# Minibinder replacements against a Hymenobacter lipocalin-like protein

A phenylalanine on one of the target's strands was the most distinctive residue of this site, lying near a glycine-rich stretch and a loop tyrosine. The target was a lipocalin-like domain-containing protein from Hymenobacter, possibly a single domain of it, and the binder was a 65-residue helical miniprotein. All structures and binding effects described here came from computation rather than measurement.

Target sequence: MKVLSYASLVLAATLFSACAKQDVAPEQASVVGSWQWQSSFCGWGGASSPATTGTSRQLLIGADGQAKMLENGVLRYTTPYVLSRHTSRLKNQEADFITFTAQQREYMVELNLQTRTLSLADDAYDGCSETYASANL

Starting binder: SYEEQIEEIRELIKENAKDEDQKEDLELMVKNFENWLKQNPGISEEDVQLFLRAARQYVERILSQ

Modelled complex:
Amino acid sequence: MKVLSYASLVLAATLFSACAKQDVAPEQASVVGSWQWQSSFCGWGGASSPATTGTSRQLLIGADGQAKMLENGVLRYTTPYVLSRHTSRLKNQEADFITFTAQQREYMVELNLQTRTLSLADDAYDGCSETYASANL
Amino acid sequence: SYEEQIEEIRELIKENAKDEDQKEDLELMVKNFENWLKQNPGISEEDVQLFLRAARQYVERILSQ
């Protein structure tokens, strides 16, 4: 009887699957997640929020390299994104950037783990920034 | 009060601006923001605090070199 051979093969397959499952949690500094828009602020002194605009926005940044923007629960766009690090024109120092490639739009990106907030800011004087809170945790 | 928090932002600008042009631009922004708050007294205290935090973050981003 070759029943022991099957049991060995099944055991090996389950061990292989268990190793694959241990592989990855995204690093906590990662921008991947669900982000709820809290406010926007612009360098000329204007501000807005869901309460002042009657609009809610949710930015979903996926580990699959896709980002989605929902406005009032309705999908506005889906775009690939790329993370990069290069010199900021505004700061004249290296900074982290996110580029939404289908939108052809790049932002300086900051993640604050203590407040669990994500900021996307124009790399320009008199530009705007958007602040998001983690929607999941 | 938000007036005290705005004065904290003004002191941050005064102490850390890299040159006079940056200082003047940031001071004008803060003045515009303060005037906007005064013209909109119906904004909830919760939103005022969100906007103050965002304003401070904007200033700190510009001031960081």

At the start, the binder's second and third helices surrounded that phenylalanine, target F41, with M29, F33, A54, A55 and Y58. Each mutant carried one replacement in the binder and was compared with the working design, the best one up to that point.

## 1. M29L

M29L was predicted to be neutral, and methionine stayed. On the second helix, it had rested against target F41 and G43. Leucine is similarly hydrophobic but shorter and branched. The mutant could not be placed reliably, so whether leucine made the same contacts remained unknown.

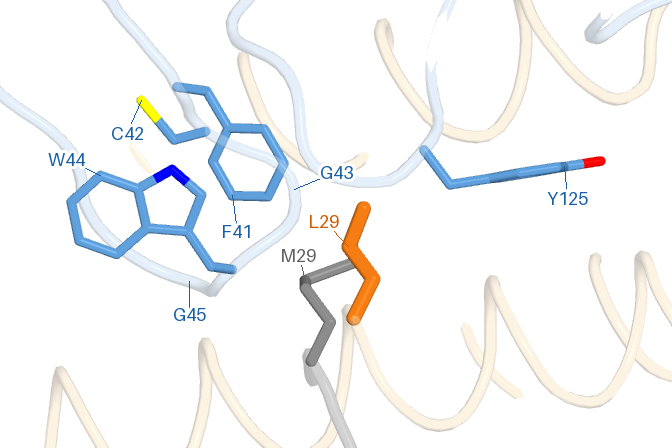
M29L near target F41, G43 and W44, with the old side chain gray, the new one orange and target residues blue. Throughout, dashed lines are the polar contacts of just the one model drawn; the text follows the consensus of the predictions, so the two can differ.

## 2. N32G

N32G came out about level in the prediction and was not adopted. This second-helix asparagine had only grazed target W44, so removing its side chain may have cost little. The mutant's position on the target was uncertain.

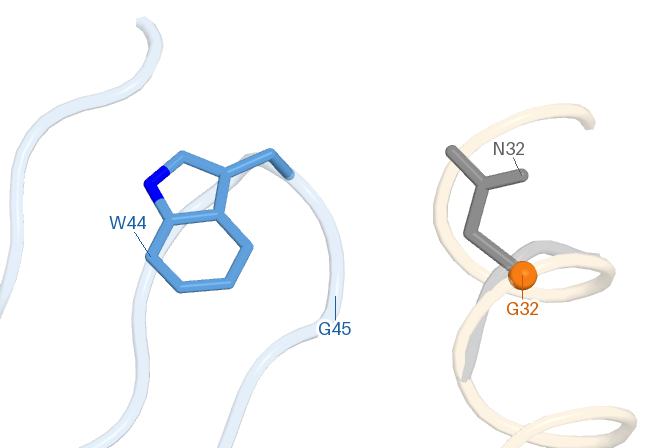
N32G beside target W44 and G45.

## 3. A54P

A54P was predicted to weaken binding, and the working design kept alanine, whose methyl group lay against target F41. Proline lacks the backbone NH needed for helical hydrogen bonding and could have distorted the third helix here, although no dependable model of the complex emerged to show this.

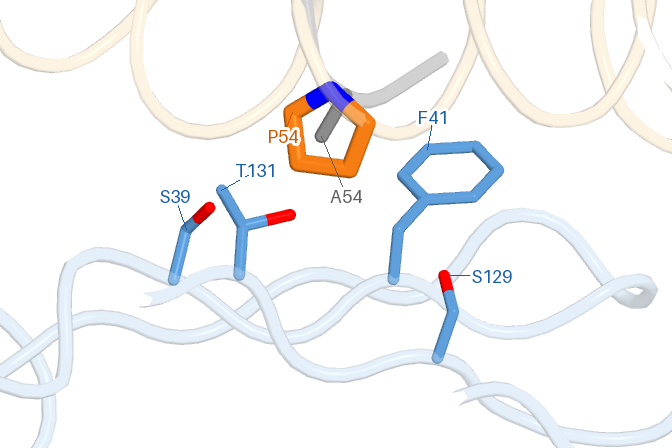
A54P, laid onto the earlier design's pose, near target S39, F41 and S129.

## 4. A55T

A55T came out behind in the prediction and was dropped. A55, also on the third helix, had packed against target F41. Threonine adds a hydroxyl and a branch close to the backbone, and may have been too bulky for the space. Its own contacts could not be established.

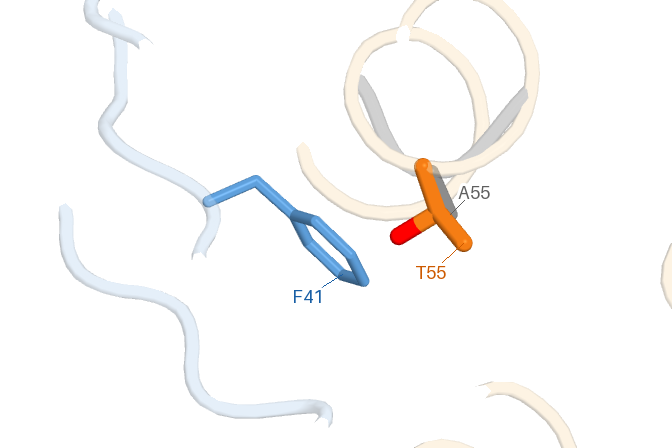
A55T, laid onto the earlier design's pose, next to target F41.

## 5. L50N

L50N was predicted to be deleterious and was set aside. This third-helix leucine had only brushed target Q38 and S39, and the mutant had no reliable placement, so contacts explained little. Asparagine favors helices less than leucine does, which may have mattered more.

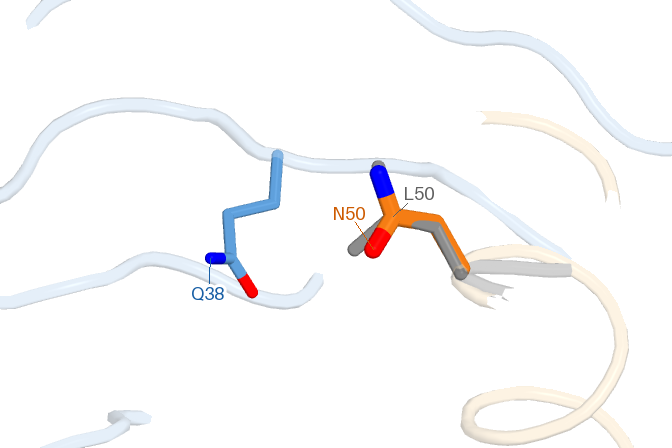
L50N, laid onto the earlier design's pose, near target Q38.

## 6. A55F

A55F was predicted to weaken binding, so alanine remained. A second aromatic ring might in principle stack on target F41, but no convincing arrangement was found. Together with the threonine result, this suggested that the spot had room only for a small side chain.

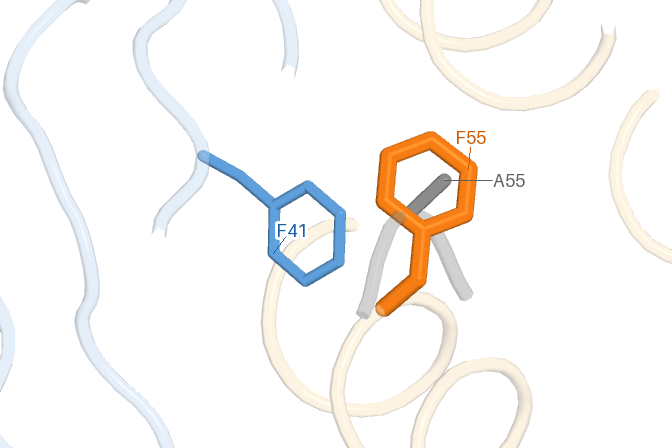
A55F next to target F41.

## 7. Q57K

Q57K fell behind in the prediction and was not kept. The third-helix glutamine had made only marginal contact with target T131, and lysine introduced a positive charge there. With the mutant's binding geometry unresolved, the contacts offered no explanation.

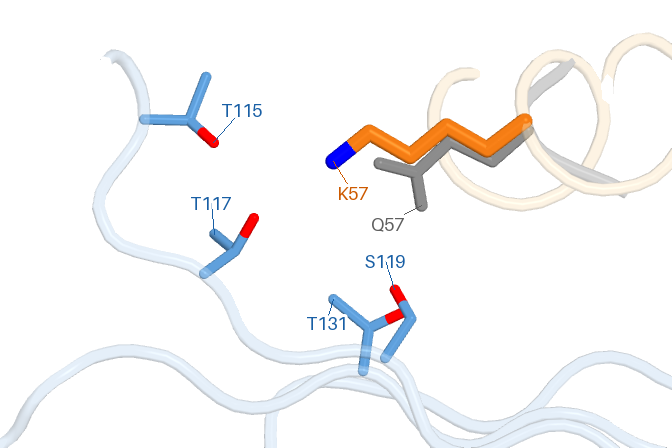
Q57K, laid onto the earlier design's pose, near target T117, S119 and T131.

## 8. R61Y

R61Y was predicted to be deleterious, and arginine was retained. Late in the third helix, it had lain against target M108 and A121 and formed a salt bridge with target E110. Tyrosine has neither the charge nor the flexibility of arginine, and either loss could have mattered. The mutant was not placed with confidence.

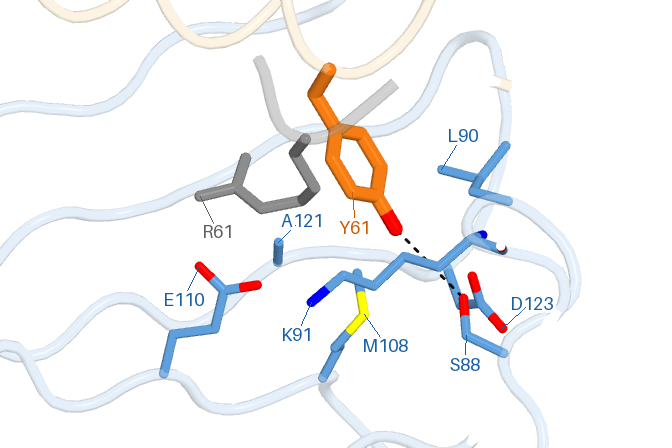
R61Y among target L90, M108, E110 and A121.

## 9. D25R

D25R came out ahead in the prediction and became the working design. The second-helix aspartate had packed against target Y125, whereas arginine made only light contact with the neighboring D126. Elsewhere, binder Y58 gained a hydrogen bond to the backbone of target D126. Exchanging a negative charge for a positive one near this acidic loop residue plausibly helped the loop settle against the binder.

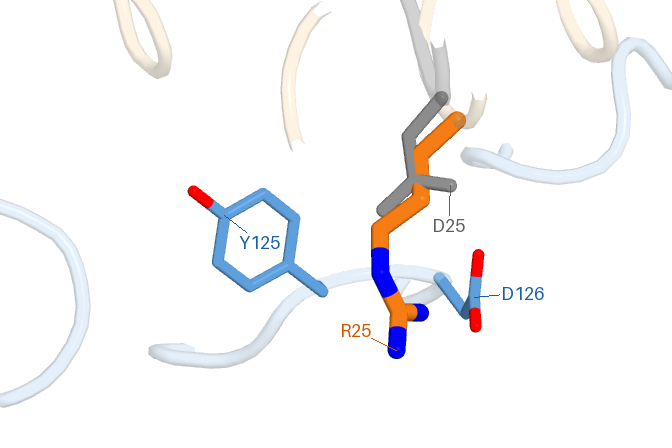
D25R beside target Y125 and D126.

## 10. W36Y

W36Y was predicted to strengthen binding and was carried forward along with R25. The second-helix tryptophan had rested on target A47. Tyrosine kept that packing and added a hydrogen bond to the backbone of the same residue. The gain probably came from offering both a ring to cover the small alanine and a hydroxyl to pair with its main chain.

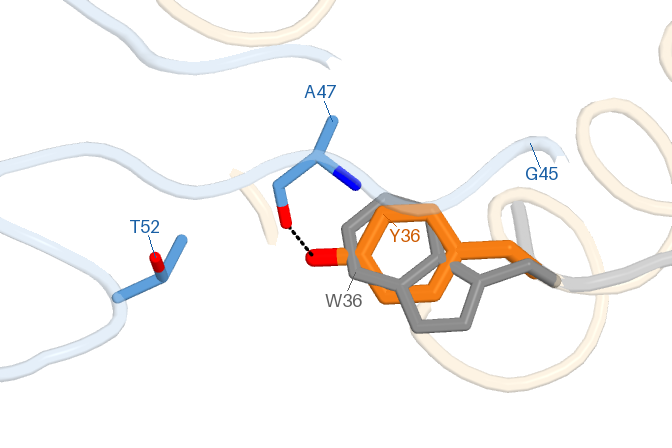
W36Y near target G45, A47 and T52.

## 11. L50G

L50G came out far behind in the prediction and was discarded. Leucine had scarcely touched target Q38, and the mutant gave no trustworthy bound model. Glycine, like the asparagine tried earlier, is a poor helix former. Both results fitted the idea that L50 mainly supported the binder's own structure.

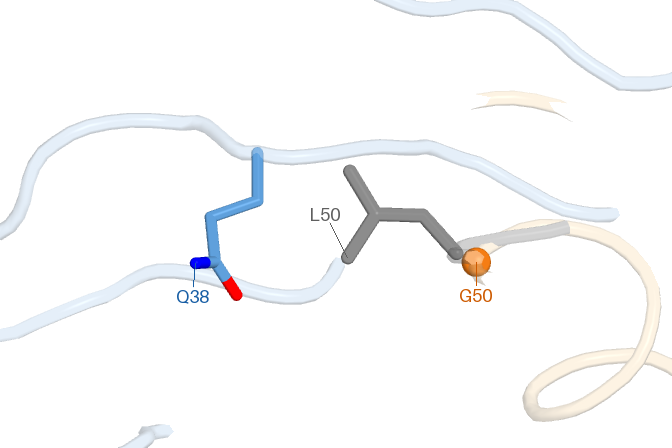
L50G near target Q38.

## 12. R25L

R25L was predicted to weaken binding greatly, so arginine stayed. In the working design, R25 now lay against target Y125. Leucine kept that contact and also reached target W44, so the extra hydrophobic packing did not translate into a gain. Since arginine had outperformed both aspartate and leucine, positive charge near target D126 was a likely reason.

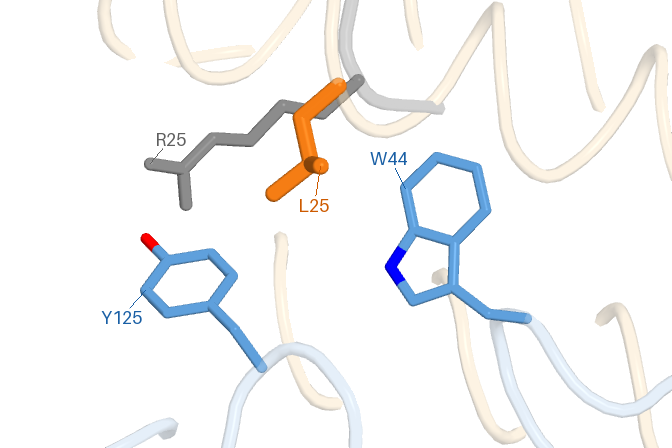
R25L beside target W44 and Y125.

## 13. D47Q

D47Q was predicted to be strongly deleterious and was not adopted. The aspartate, early in the third helix, had hydrogen-bonded to target S49. Glutamine preserved that bond and added packing on target A51, while binder L50 came to rest on target S39.

On the second helix, however, binder M29 lost its packing on target W44 and G45, and binder N32 lost a hydrogen bond to the W44 backbone, contacts the working design had acquired by then. The longer, uncharged side chain may have shifted the binder enough to loosen that side of the interface.

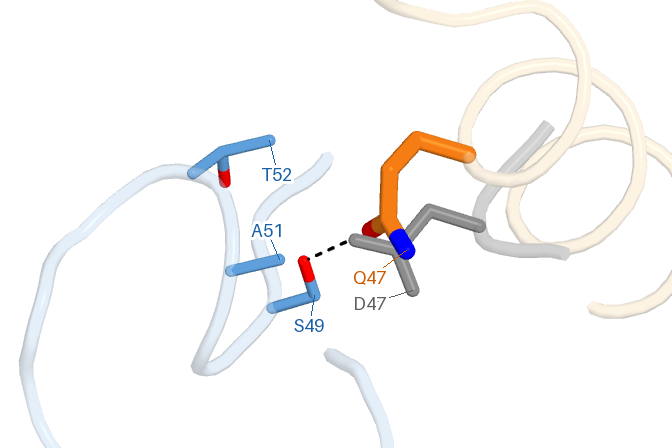
D47Q near target S49, A51 and T52.

## 14. A54S

A54S came out behind in the prediction, leaving alanine in place. Serine still packed on target F41 and added a hydrogen bond to target S39, but binder Y36 lost its packing on target A47. The new bond may have nudged the binder out of its earlier fit. Serine, like proline, also suits a helix less well than alanine.

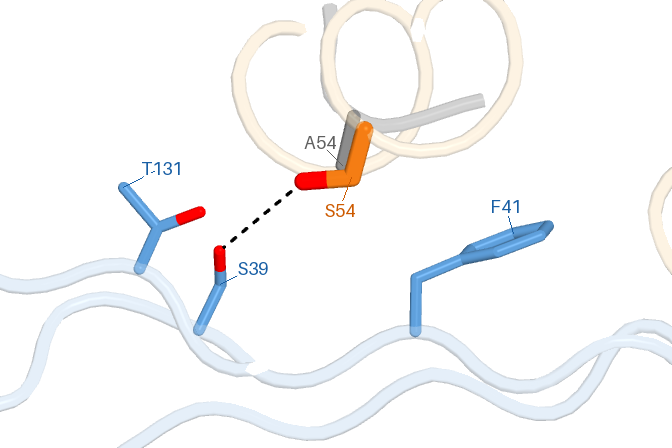
A54S near target S39, F41 and T131.

## 15. F51K

F51K was predicted to weaken binding sharply and was dropped. From the third helix, the phenylalanine had spread across target S39, A47, S48, S49 and T52. These small residues probably suited a broad, flat ring better than a flexible chain ending in a charge. Where the lysine mutant would sit was unclear.

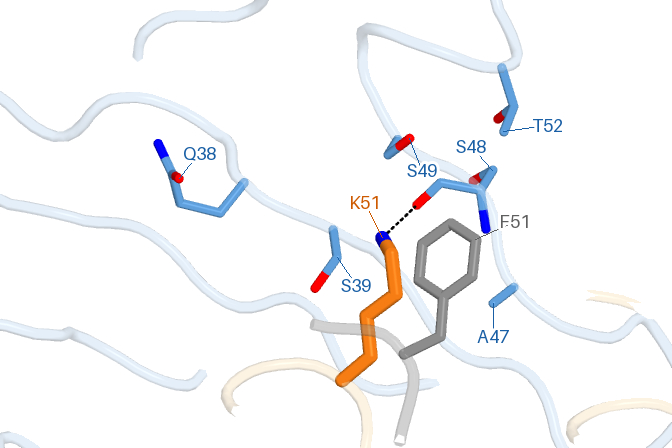
F51K among target S39, A47, S48, S49 and T52.

## 16. D47A

D47A fell far behind in the prediction, and aspartate was kept. Alanine's side chain could not make the hydrogen bond to target S49, and no well-defined complex was obtained. Because glutamine had kept that bond and still fared much worse than aspartate, the position seemed to need aspartate's short reach, its charge, or both.

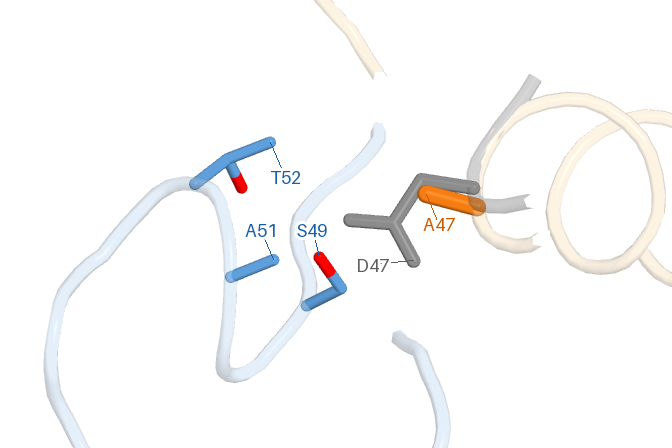
D47A near target S49, A51 and T52.

## 17. Q22M

Q22M was predicted to be beneficial and joined the working design. The second-helix glutamine had hydrogen-bonded to target Y125, whereas methionine only skimmed that residue. Giving up a hydrogen bond for so light a contact did not account for the improvement.

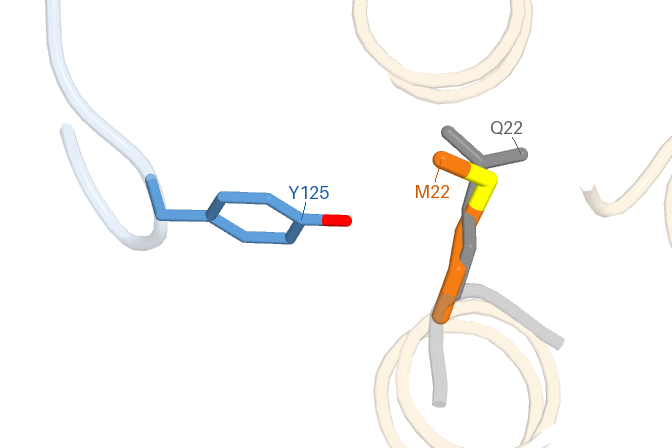
Q22M beside target Y125.

## The final design and what the target favored

The best design overall was Q22M+D25R+W36Y. It came out far ahead of the starting binder in the prediction, with a confidently modelled interface.

Final binder: SYEEQIEEIRELIKENAKDEDMKERLELMVKNFENYLKQNPGISEEDVQLFLRAARQYVERILSQ

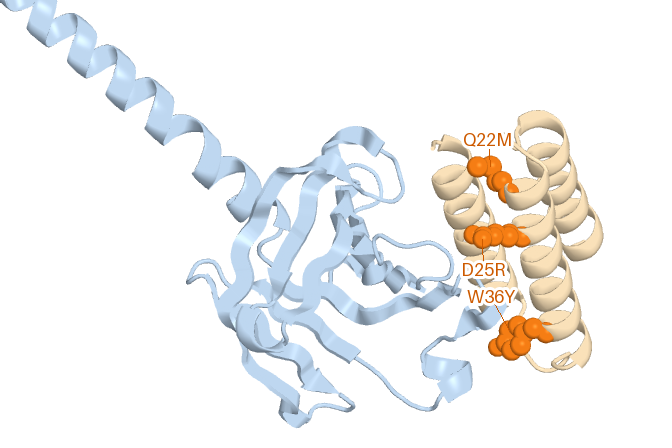
The final complex, with the target pale blue, the binder pale orange and side chains that differ from the start as orange spheres.

The predictions favored a close hydrophobic fit around target F41, made by binder M29, F33, A54, A55 and Y58. Alanine was preferred at 54 and 55 over the larger, more polar or helix-breaking residues tried. Leucine was about equal to methionine at 29, while F33 and Y58 were never varied.

Along the target's stretch from A47 to T52, they favored an aromatic ring at binder position 51, aspartate at 47 to meet target S49, and tyrosine at 36 to reach the target A47 backbone. Binder N32 and Y58 also bonded to the target's backbone in the final model, at W44 and D126 respectively.

Near target Y125 and D126, arginine was the preferred binder residue at 25, and methionine was preferred to glutamine at 22 for unclear reasons. Arginine also outperformed tyrosine at 61, although in the final model it lay against target L90, K91 and M108 without its original salt bridge.

The predictions argued against poor helix formers at binder position 50 and against lysine at 51 or 57. They also discouraged judging a replacement by its added contacts alone: R25L, D47Q and A54S each made a new one, and each was predicted to weaken binding.